Fitting a helical minibinder to a bacterial DUF3820 protein

A surface that mixes aromatic rings with lysines poses a problem of chemical balance. A partner has to cover the nonpolar faces without crowding them, while leaving charged groups and exposed backbone either in water or paired with something polar. The target here, a bacterial DUF3820 family protein, presented such a surface, built from helices and loops, to a minibinder of 63 residues. All structures and binding outcomes below were computational estimates, and none was measured.

Target sequence: MATKLLMISFQPQQLKKLATMKMPFGKYAGRVLVDLPEPYVCWFEKKGFPAGELGELMRTLYEIKVNGLEYLLQPLREPPQKPASQRSGKP

Starting binder sequence: NPPPISEREEDNEVKFIRYMTGGKYSRAEARRYFRRTLRRMRRRGERPDAFDVAERVLDILMP

Backbone model:
Amino acid sequence: MATKLLMISFQPQQLKKLATMKMPFGKYAGRVLVDLPEPYVCWFEKKGFPAGELGELMRTLYEIKVNGLEYLLQPLREPPQKPASQRSGKP
Amino acid sequence: NPPPISEREEDNEVKFIRYMTGGKYSRAEARRYFRRTLRRMRRRGERPDAFDVAERVLDILMP
């Protein structure tokens, strides 16, 4: 039986980048990718992710968030650094 | 009153526009679209933040 069931499988390299790489643009520029608000990540899922590596990382982040898998990234994260007062309620 | 959009906020949204459009528009072109769109939204009585403007620009450029 050659059943390859759909499994959520993340490359360790991607997880490391999600926990350390900074958003290069937009209202959350400079924020670590894993710390992007879920509504904002969902906005990209609806409208389309950017091309290239950033888009691939953001697709993976979407899967992590919608499947409740953020705990996989906790050991790799830097401590939170900035107050939430700058955060918008929008996606 | 919403706070004014800072130069840094504008620059970050110009980058956003360029990323989403695959680099089709130069920095100057994307900034021109951003500023024109912001002006139009304000004339309609809207009070957009920088992201609102960029989202509107992308709706125009990527329908």
């Amino acid at each position: 039986m050659a059943t390859k069931l759909l499994m959520i499988s993340f490359q360790p390299q991607q997880l490391k980048k999600l926990a350390t790489m900074k958003m290069p643009f937009g209202k959350y520029a400079g924020r670590v990718l894993v710390d992007l608000p879920e509504p904002y990540v969902c906005w990209f899922e609806k409208k389309g992710f950017p091309a290239g590596e950033l888009g691939e990382l953001m697709r993976t982040l979407y899967e992590i968030k919608v499947n409740g898998l953020e705990y996989l990234l906790q050991p790799l994260r830097e401590p939170p650094q900035k107050p939430a007062s700058q955060r918008s309620g929008k996606p | 009153n919403p706070p004014p959009i800072s130069e840094r906020e504008e620059d970050n949204e110009v980058k956003f526009i360029r990323y989403m459009t695959g680099g089709k528009y130069s920095r100057a072109e994307a900034r021109r679209y951003f500023r024109r769109t912001l002006r139009r939204m304000r004339r309609r009585g809207e009070r957009p933040d920088a992201f609102d403007v960029a989202e509107r620009v992308l709706d125009i450029l990527m329908p």

In the starting model, the binder's first helix lay against a target loop. Binder Asn12 and Glu13 hydrogen-bonded to the backbone of target Gly26 and Lys27, respectively, while binder Lys15, Phe16, Tyr19 and Met20 covered a nonpolar patch that included target Phe25 and Phe44. From the binder's third helix, Phe51 and Glu55 met target Trp43, and Asp59 formed a salt bridge with target Lys47. Each step made a substitution in the parent, meaning the best binder up to that point.

Step 1, E55Y, made predicted binding much weaker. Binder Glu55 had rested against target Trp43 and hydrogen-bonded to it. With tyrosine, the complex could not be modelled reliably, so there were no new contacts to compare. The bulky ring may have been hard to accommodate beside the tryptophan, and the starting design remained the parent.

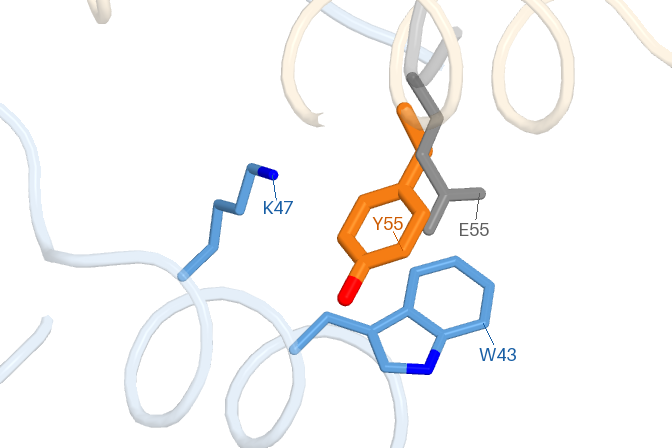
E55Y is shown beside target Trp43 and Lys47, with the old side chain in gray, the new one in orange and target residues in blue. Dashes in these pictures mark polar contacts in a single prediction; the text follows the consensus of the predictions, so the two can differ.

Step 2 introduced A54S, which was predicted to boost binding greatly. Neither alanine nor serine at this third-helix position made a persistent contact with the target. Elsewhere, however, binder Met20 now reached target Trp43, and binder Leu58 and Met62 each gained a backbone hydrogen bond to target Lys47. The added hydroxyl may have acted indirectly, by adjusting how the helix sat. This variant became the parent.

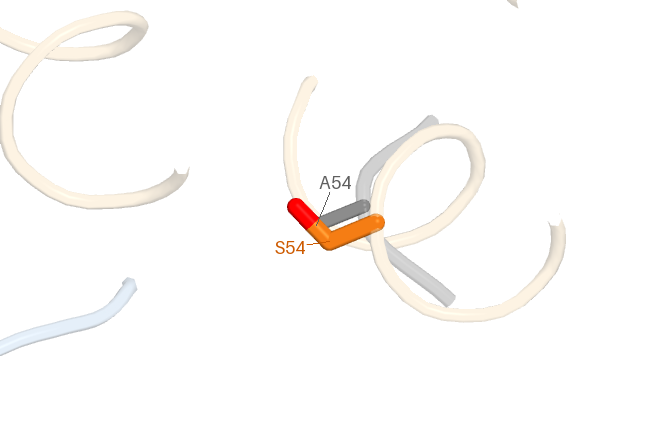
A54S is shown in the binder, with no target residue near enough to be drawn.

With M62E in step 3, predicted binding was far weaker. Met62, in the loop at the binder's C terminus, had both lain against target Lys47 and made a backbone hydrogen bond to it. Glutamate kept the bond but lost the packing, and the bond from binder Leu58 to the same lysine disappeared. An opposite charge apparently could not replace nonpolar contact with the lysine, whose side chain is largely hydrocarbon. Methionine was retained.

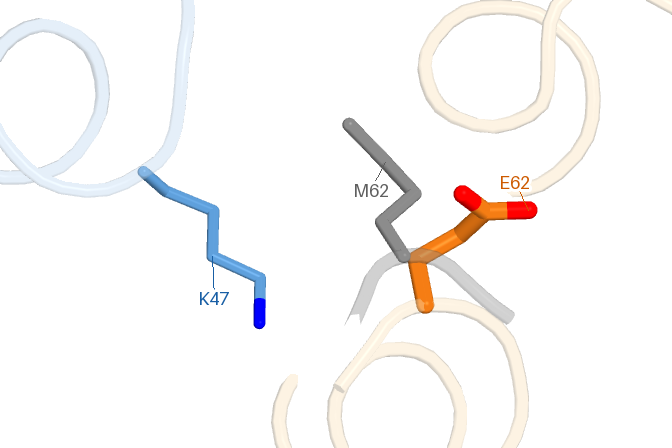
M62E is shown next to target Lys47.

Step 4 tested F51Q and sharply diminished predicted binding. Phe51, in the binder's third helix, had nestled against target Lys27, Tyr40 and Trp43. The glutamine variant gave no trustworthy binding arrangement. A flexible, polar amide was probably a poor substitute for a flat hydrophobic ring among these neighbours, and it was discarded.

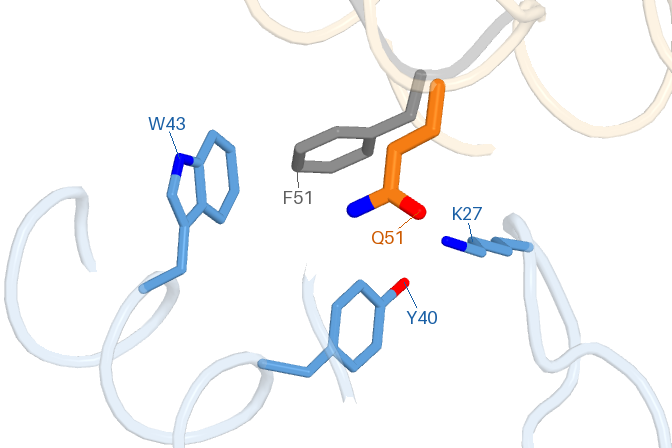
F51Q is shown with target Lys27, Tyr40 and Trp43.

F51G, in step 5, also left predicted binding much weaker. Lacking a side chain, binder Gly51 only grazed target Gly26 and Lys27 and no longer reached Tyr40 or Trp43. The first helix changed partners too: binder Asn12 moved its hydrogen bond from the backbone of target Gly26 to that of Pro24, and binder Glu13 moved its own from target Lys27 to Gly26. This suggested that the ring helped to position the whole binder. The parent was unchanged.

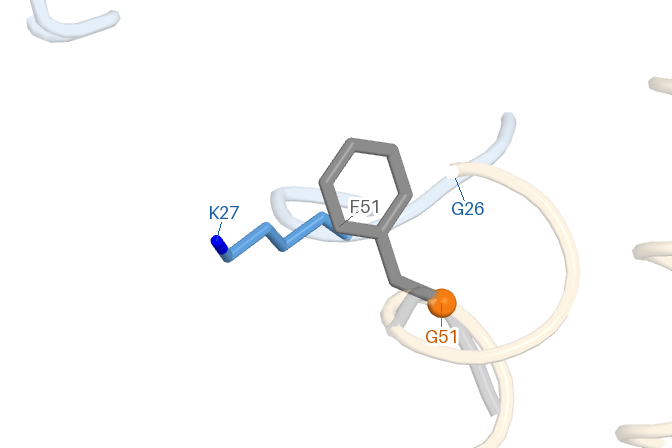
F51G is shown near target Gly26 and Lys27, with the old binder superimposed on the new pose.

In step 6, F51Y was predicted to diminish binding severely. Tyrosine differs from phenylalanine only by a hydroxyl, yet the fit against target Lys27, Tyr40 and Trp43 gave way to a complex too uncertain to interpret. Aromatic character alone seemed insufficient, perhaps because the hydroxyl needed space or a polar partner. Phe51 stayed in the binder.

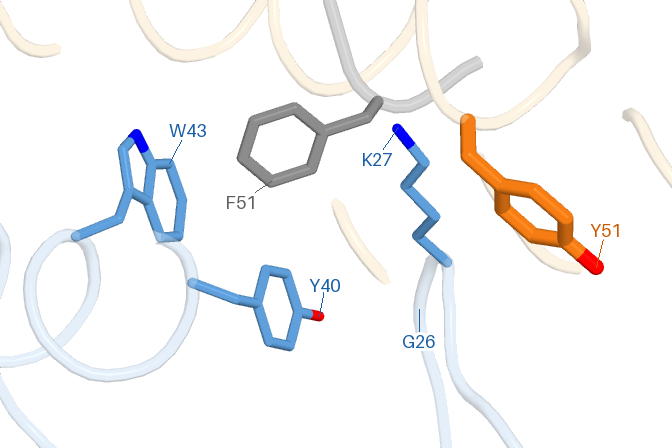
F51Y is shown among target Gly26, Lys27, Tyr40 and Trp43.

Step 7 made Y19M in the first helix, and predicted binding fell steeply. Binder Tyr19 had spanned target Pro24, Phe25 and Leu54, whereas methionine touched only Phe25. A slender chain, although hydrophobic, apparently could not cover the breadth of surface that the ring did. The substitution was dropped.

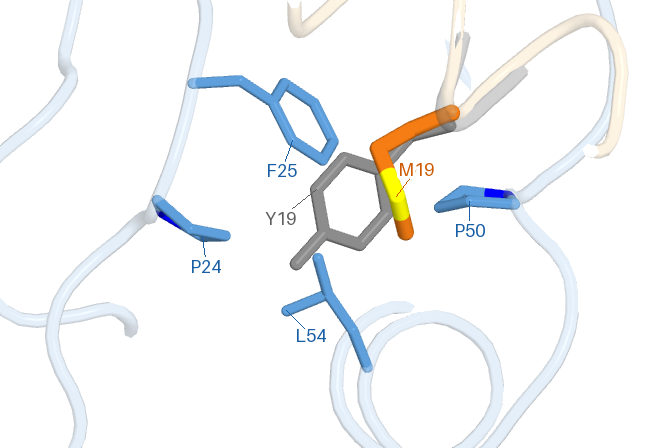
Y19M is shown facing target Pro24, Phe25, Pro50 and Leu54.

Y19E followed in step 8 and gave weaker predicted binding than the parent. Glutamate likewise kept only the contact with target Phe25, although binder Leu58 gained one with target Trp43. Both replacements thus pointed to the value of a broad ring, and tyrosine was kept. The contacts did not clearly explain why glutamate cost less than methionine.

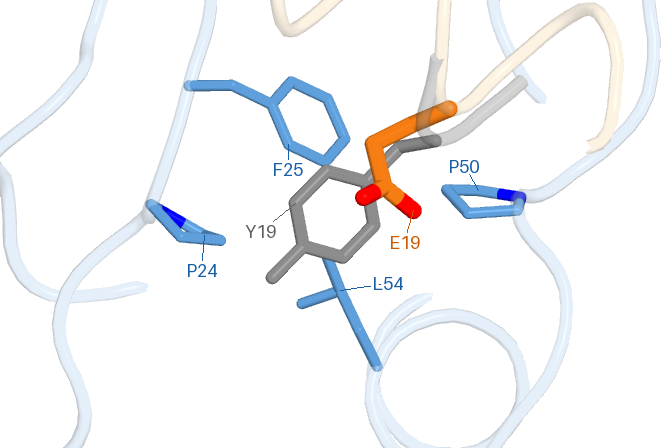
Y19E is shown with target Pro24, Phe25, Pro50 and Leu54.

Step 9, E55V, was predicted to diminish binding. Valine preserved the packing of binder Glu55 against target Trp43, but its hydrocarbon side chain could not form the hydrogen bond. The loss of polarity at this position may have been responsible, and the parent stood.

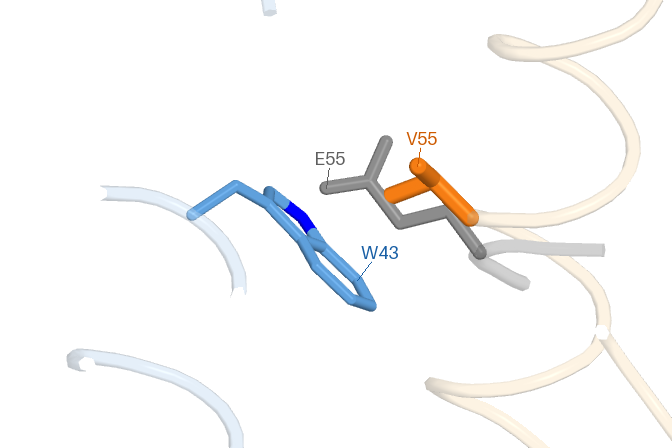
E55V is shown against target Trp43.

When step 10 introduced F51M, predicted binding became much weaker. No dependable model emerged to replace the one in which binder Phe51 met target Lys27, Tyr40 and Trp43. Since methionine is also nonpolar, the result implied that the shape and rigidity of the ring mattered as well as its hydrophobicity. The variant was set aside.

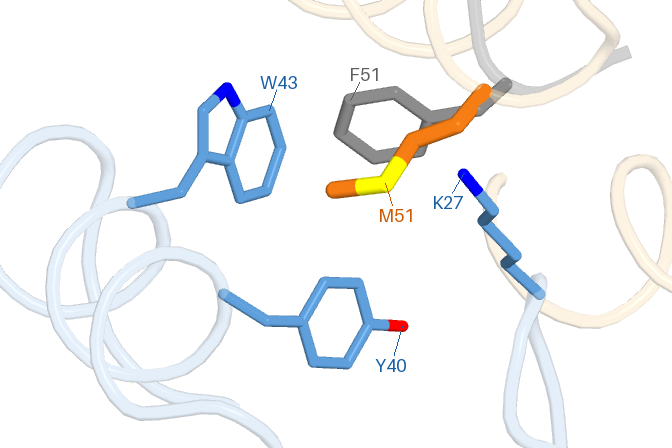
F51M is shown alongside target Lys27, Tyr40 and Trp43.

With R27A in step 11, predicted binding became stronger. This position lay in the binder's second helix, where neither arginine nor alanine consistently touched the target. The contact gained was elsewhere, between binder Phe51 and target Pro91. Alanine favors helices and the exchange removed a positive charge, but the contacts did not establish a cause. The new parent carried A54S/R27A.

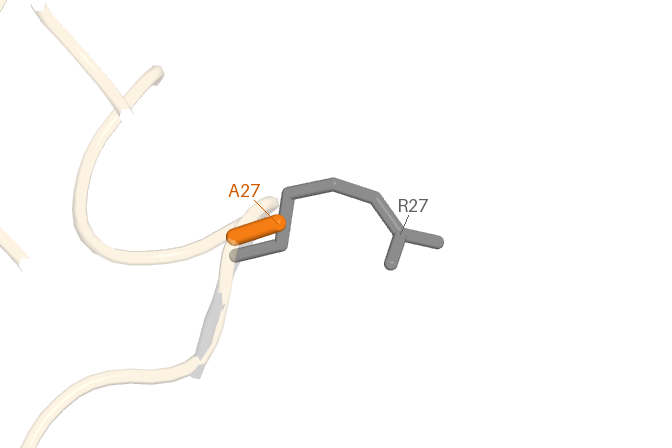
R27A is shown in the binder, too far from the target for any target residue to be drawn.

Step 12 tested F16L, which was predicted to boost binding. In the first helix, binder Phe16 had contacted target Phe25, Trp43 and Phe44, whereas leucine lay against Phe25 and Gly26. Meanwhile, binder Met20 gained packing against target Lys47, and binder Leu58 against target Trp43. The smaller hydrophobic side chain may have let its neighbours settle closer, outweighing the aromatic contacts it gave up. A54S/R27A/F16L became the parent.

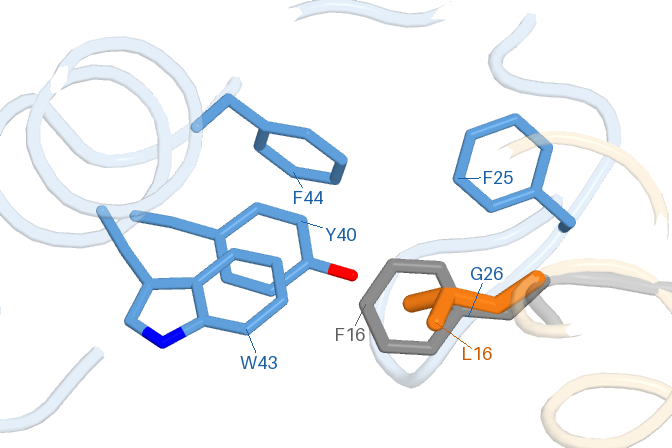
F16L is shown with target Phe25, Gly26, Tyr40, Trp43 and Phe44.

L58F, in step 13, made predicted binding far weaker. Leu58, in the binder's third helix, had touched target Trp43 and made a backbone hydrogen bond to target Lys47. Phenylalanine retained only the tryptophan contact. Binder Met62 also lost its hold on the lysine, and binder Tyr19 exchanged target Pro24 for Pro50. The larger ring probably displaced this end of the binder, and it was not carried forward.

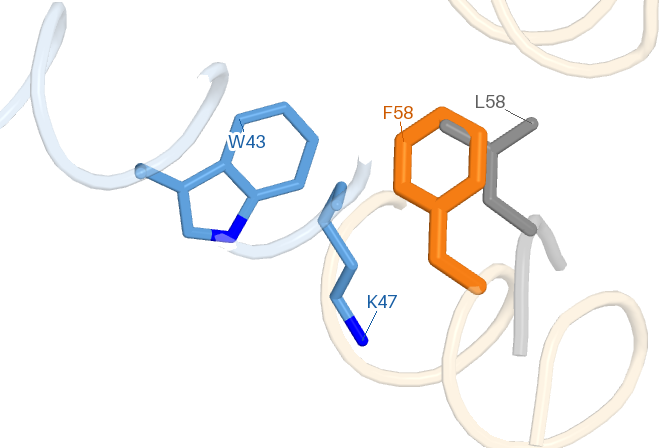
L58F is shown beside target Trp43 and Lys47.

Step 14 repeated F51Y on the current parent, and predicted binding was again much weaker. This time the contacts could be read. Binder Phe51 had engaged target Lys27, Tyr40, Trp43 and Pro91, but tyrosine kept only Lys27, and binder Tyr19 also slipped off target Pro24. This supported the inference that the hydroxyl prevented the ring from seating against the target's aromatic residues. Phenylalanine remained.

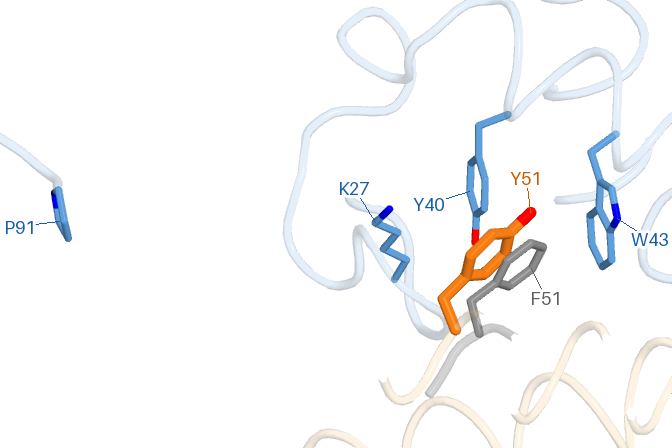
F51Y is shown with target Lys27, Tyr40, Trp43 and Pro91.

In step 15, M62F diminished predicted binding. Where binder Met62 had supplied packing and a backbone hydrogen bond, phenylalanine merely brushed target Lys47, and binder Leu58 lost its bond to that residue as well. A flexible nonpolar chain seemed to suit the lysine better than either a rigid ring or a carboxylate, and the parent was kept.

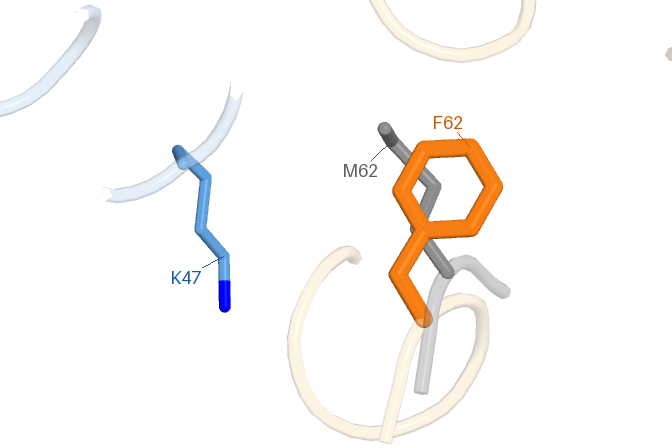
M62F is shown near target Lys47.

Step 16 introduced L58D, and predicted binding dropped markedly. Aspartate lay against target Lys47 and formed a salt bridge with it, but gave up leucine's backbone hydrogen bond and its contact with target Trp43. As with L58F, binder Met62 came away from the lysine and binder Tyr19 moved from target Pro24 to Pro50. The new ion pair apparently did not repay those losses, and leucine was retained.

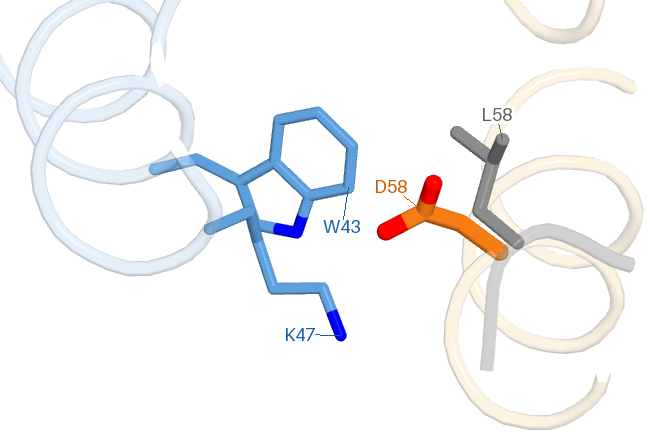
L58D is shown with target Trp43 and Lys47.

E55T, in step 17, left predicted binding essentially unchanged. Threonine rested against target Trp43 without the hydrogen bond that binder Glu55 had made, so that bond appeared dispensable. Valine had shown the same contact and fared worse, which might reflect threonine's greater polarity, although the two were tested on different parents. With no clear gain, glutamate stayed.

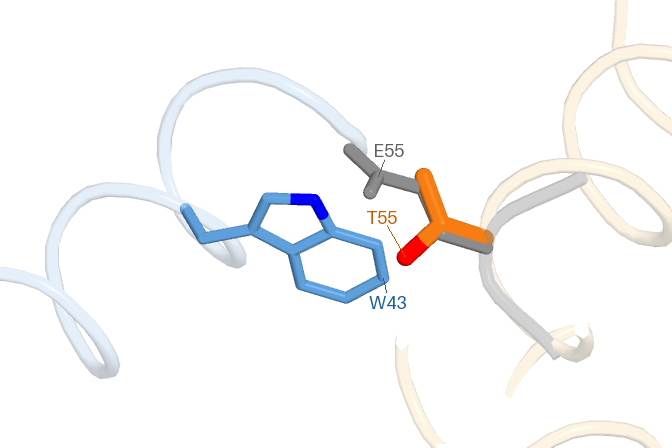
E55T is shown next to target Trp43.

The best design overall was A54S/R27A/F16L. Its interface was modelled with confidence, and its predicted binding was much stronger than that of the starting binder.

Final binder sequence: NPPPISEREEDNEVKLIRYMTGGKYSAAEARRYFRRTLRRMRRRGERPDAFDVSERVLDILMP

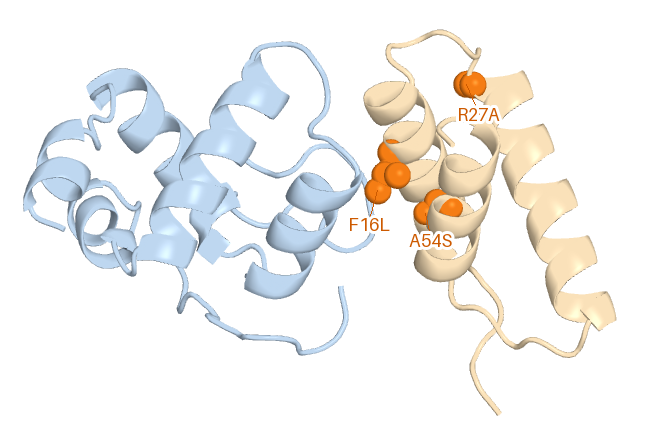
The whole final complex is shown with the target in pale blue, the binder in pale orange and the side chains introduced by A54S/R27A/F16L as orange spheres.

Taken together, the predictions favored closely fitted, largely nonpolar side chains around target Phe25 and Trp43. Binder position 51 called for phenylalanine against target Lys27, Tyr40, Trp43 and Pro91, and position 19 for the broad ring of tyrosine across target Pro24, Phe25 and Leu54. Leucine was preferred to phenylalanine at binder positions 16 and 58, with Met20 covering the adjoining target surface and flexible Met62 lying along target Lys47. Binder position 55 accepted polar glutamate or threonine, while Ser54 and Ala27 helped without steady target contacts of their own.

Polar contacts surrounded this core in the model. Binder Asn12 and Glu13 held the target loop's backbone, and binder Asp49 and Asp59 paired with target Lys90 and Lys47, respectively, although these positions were never varied. The predictions argued against tyrosine or nonaromatic replacements at binder position 51, loss of the ring at 19, and tyrosine or valine at 55. They also disfavored acidic or aromatic replacements at 58 and 62, each of which disrupted backbone hydrogen bonding to target Lys47.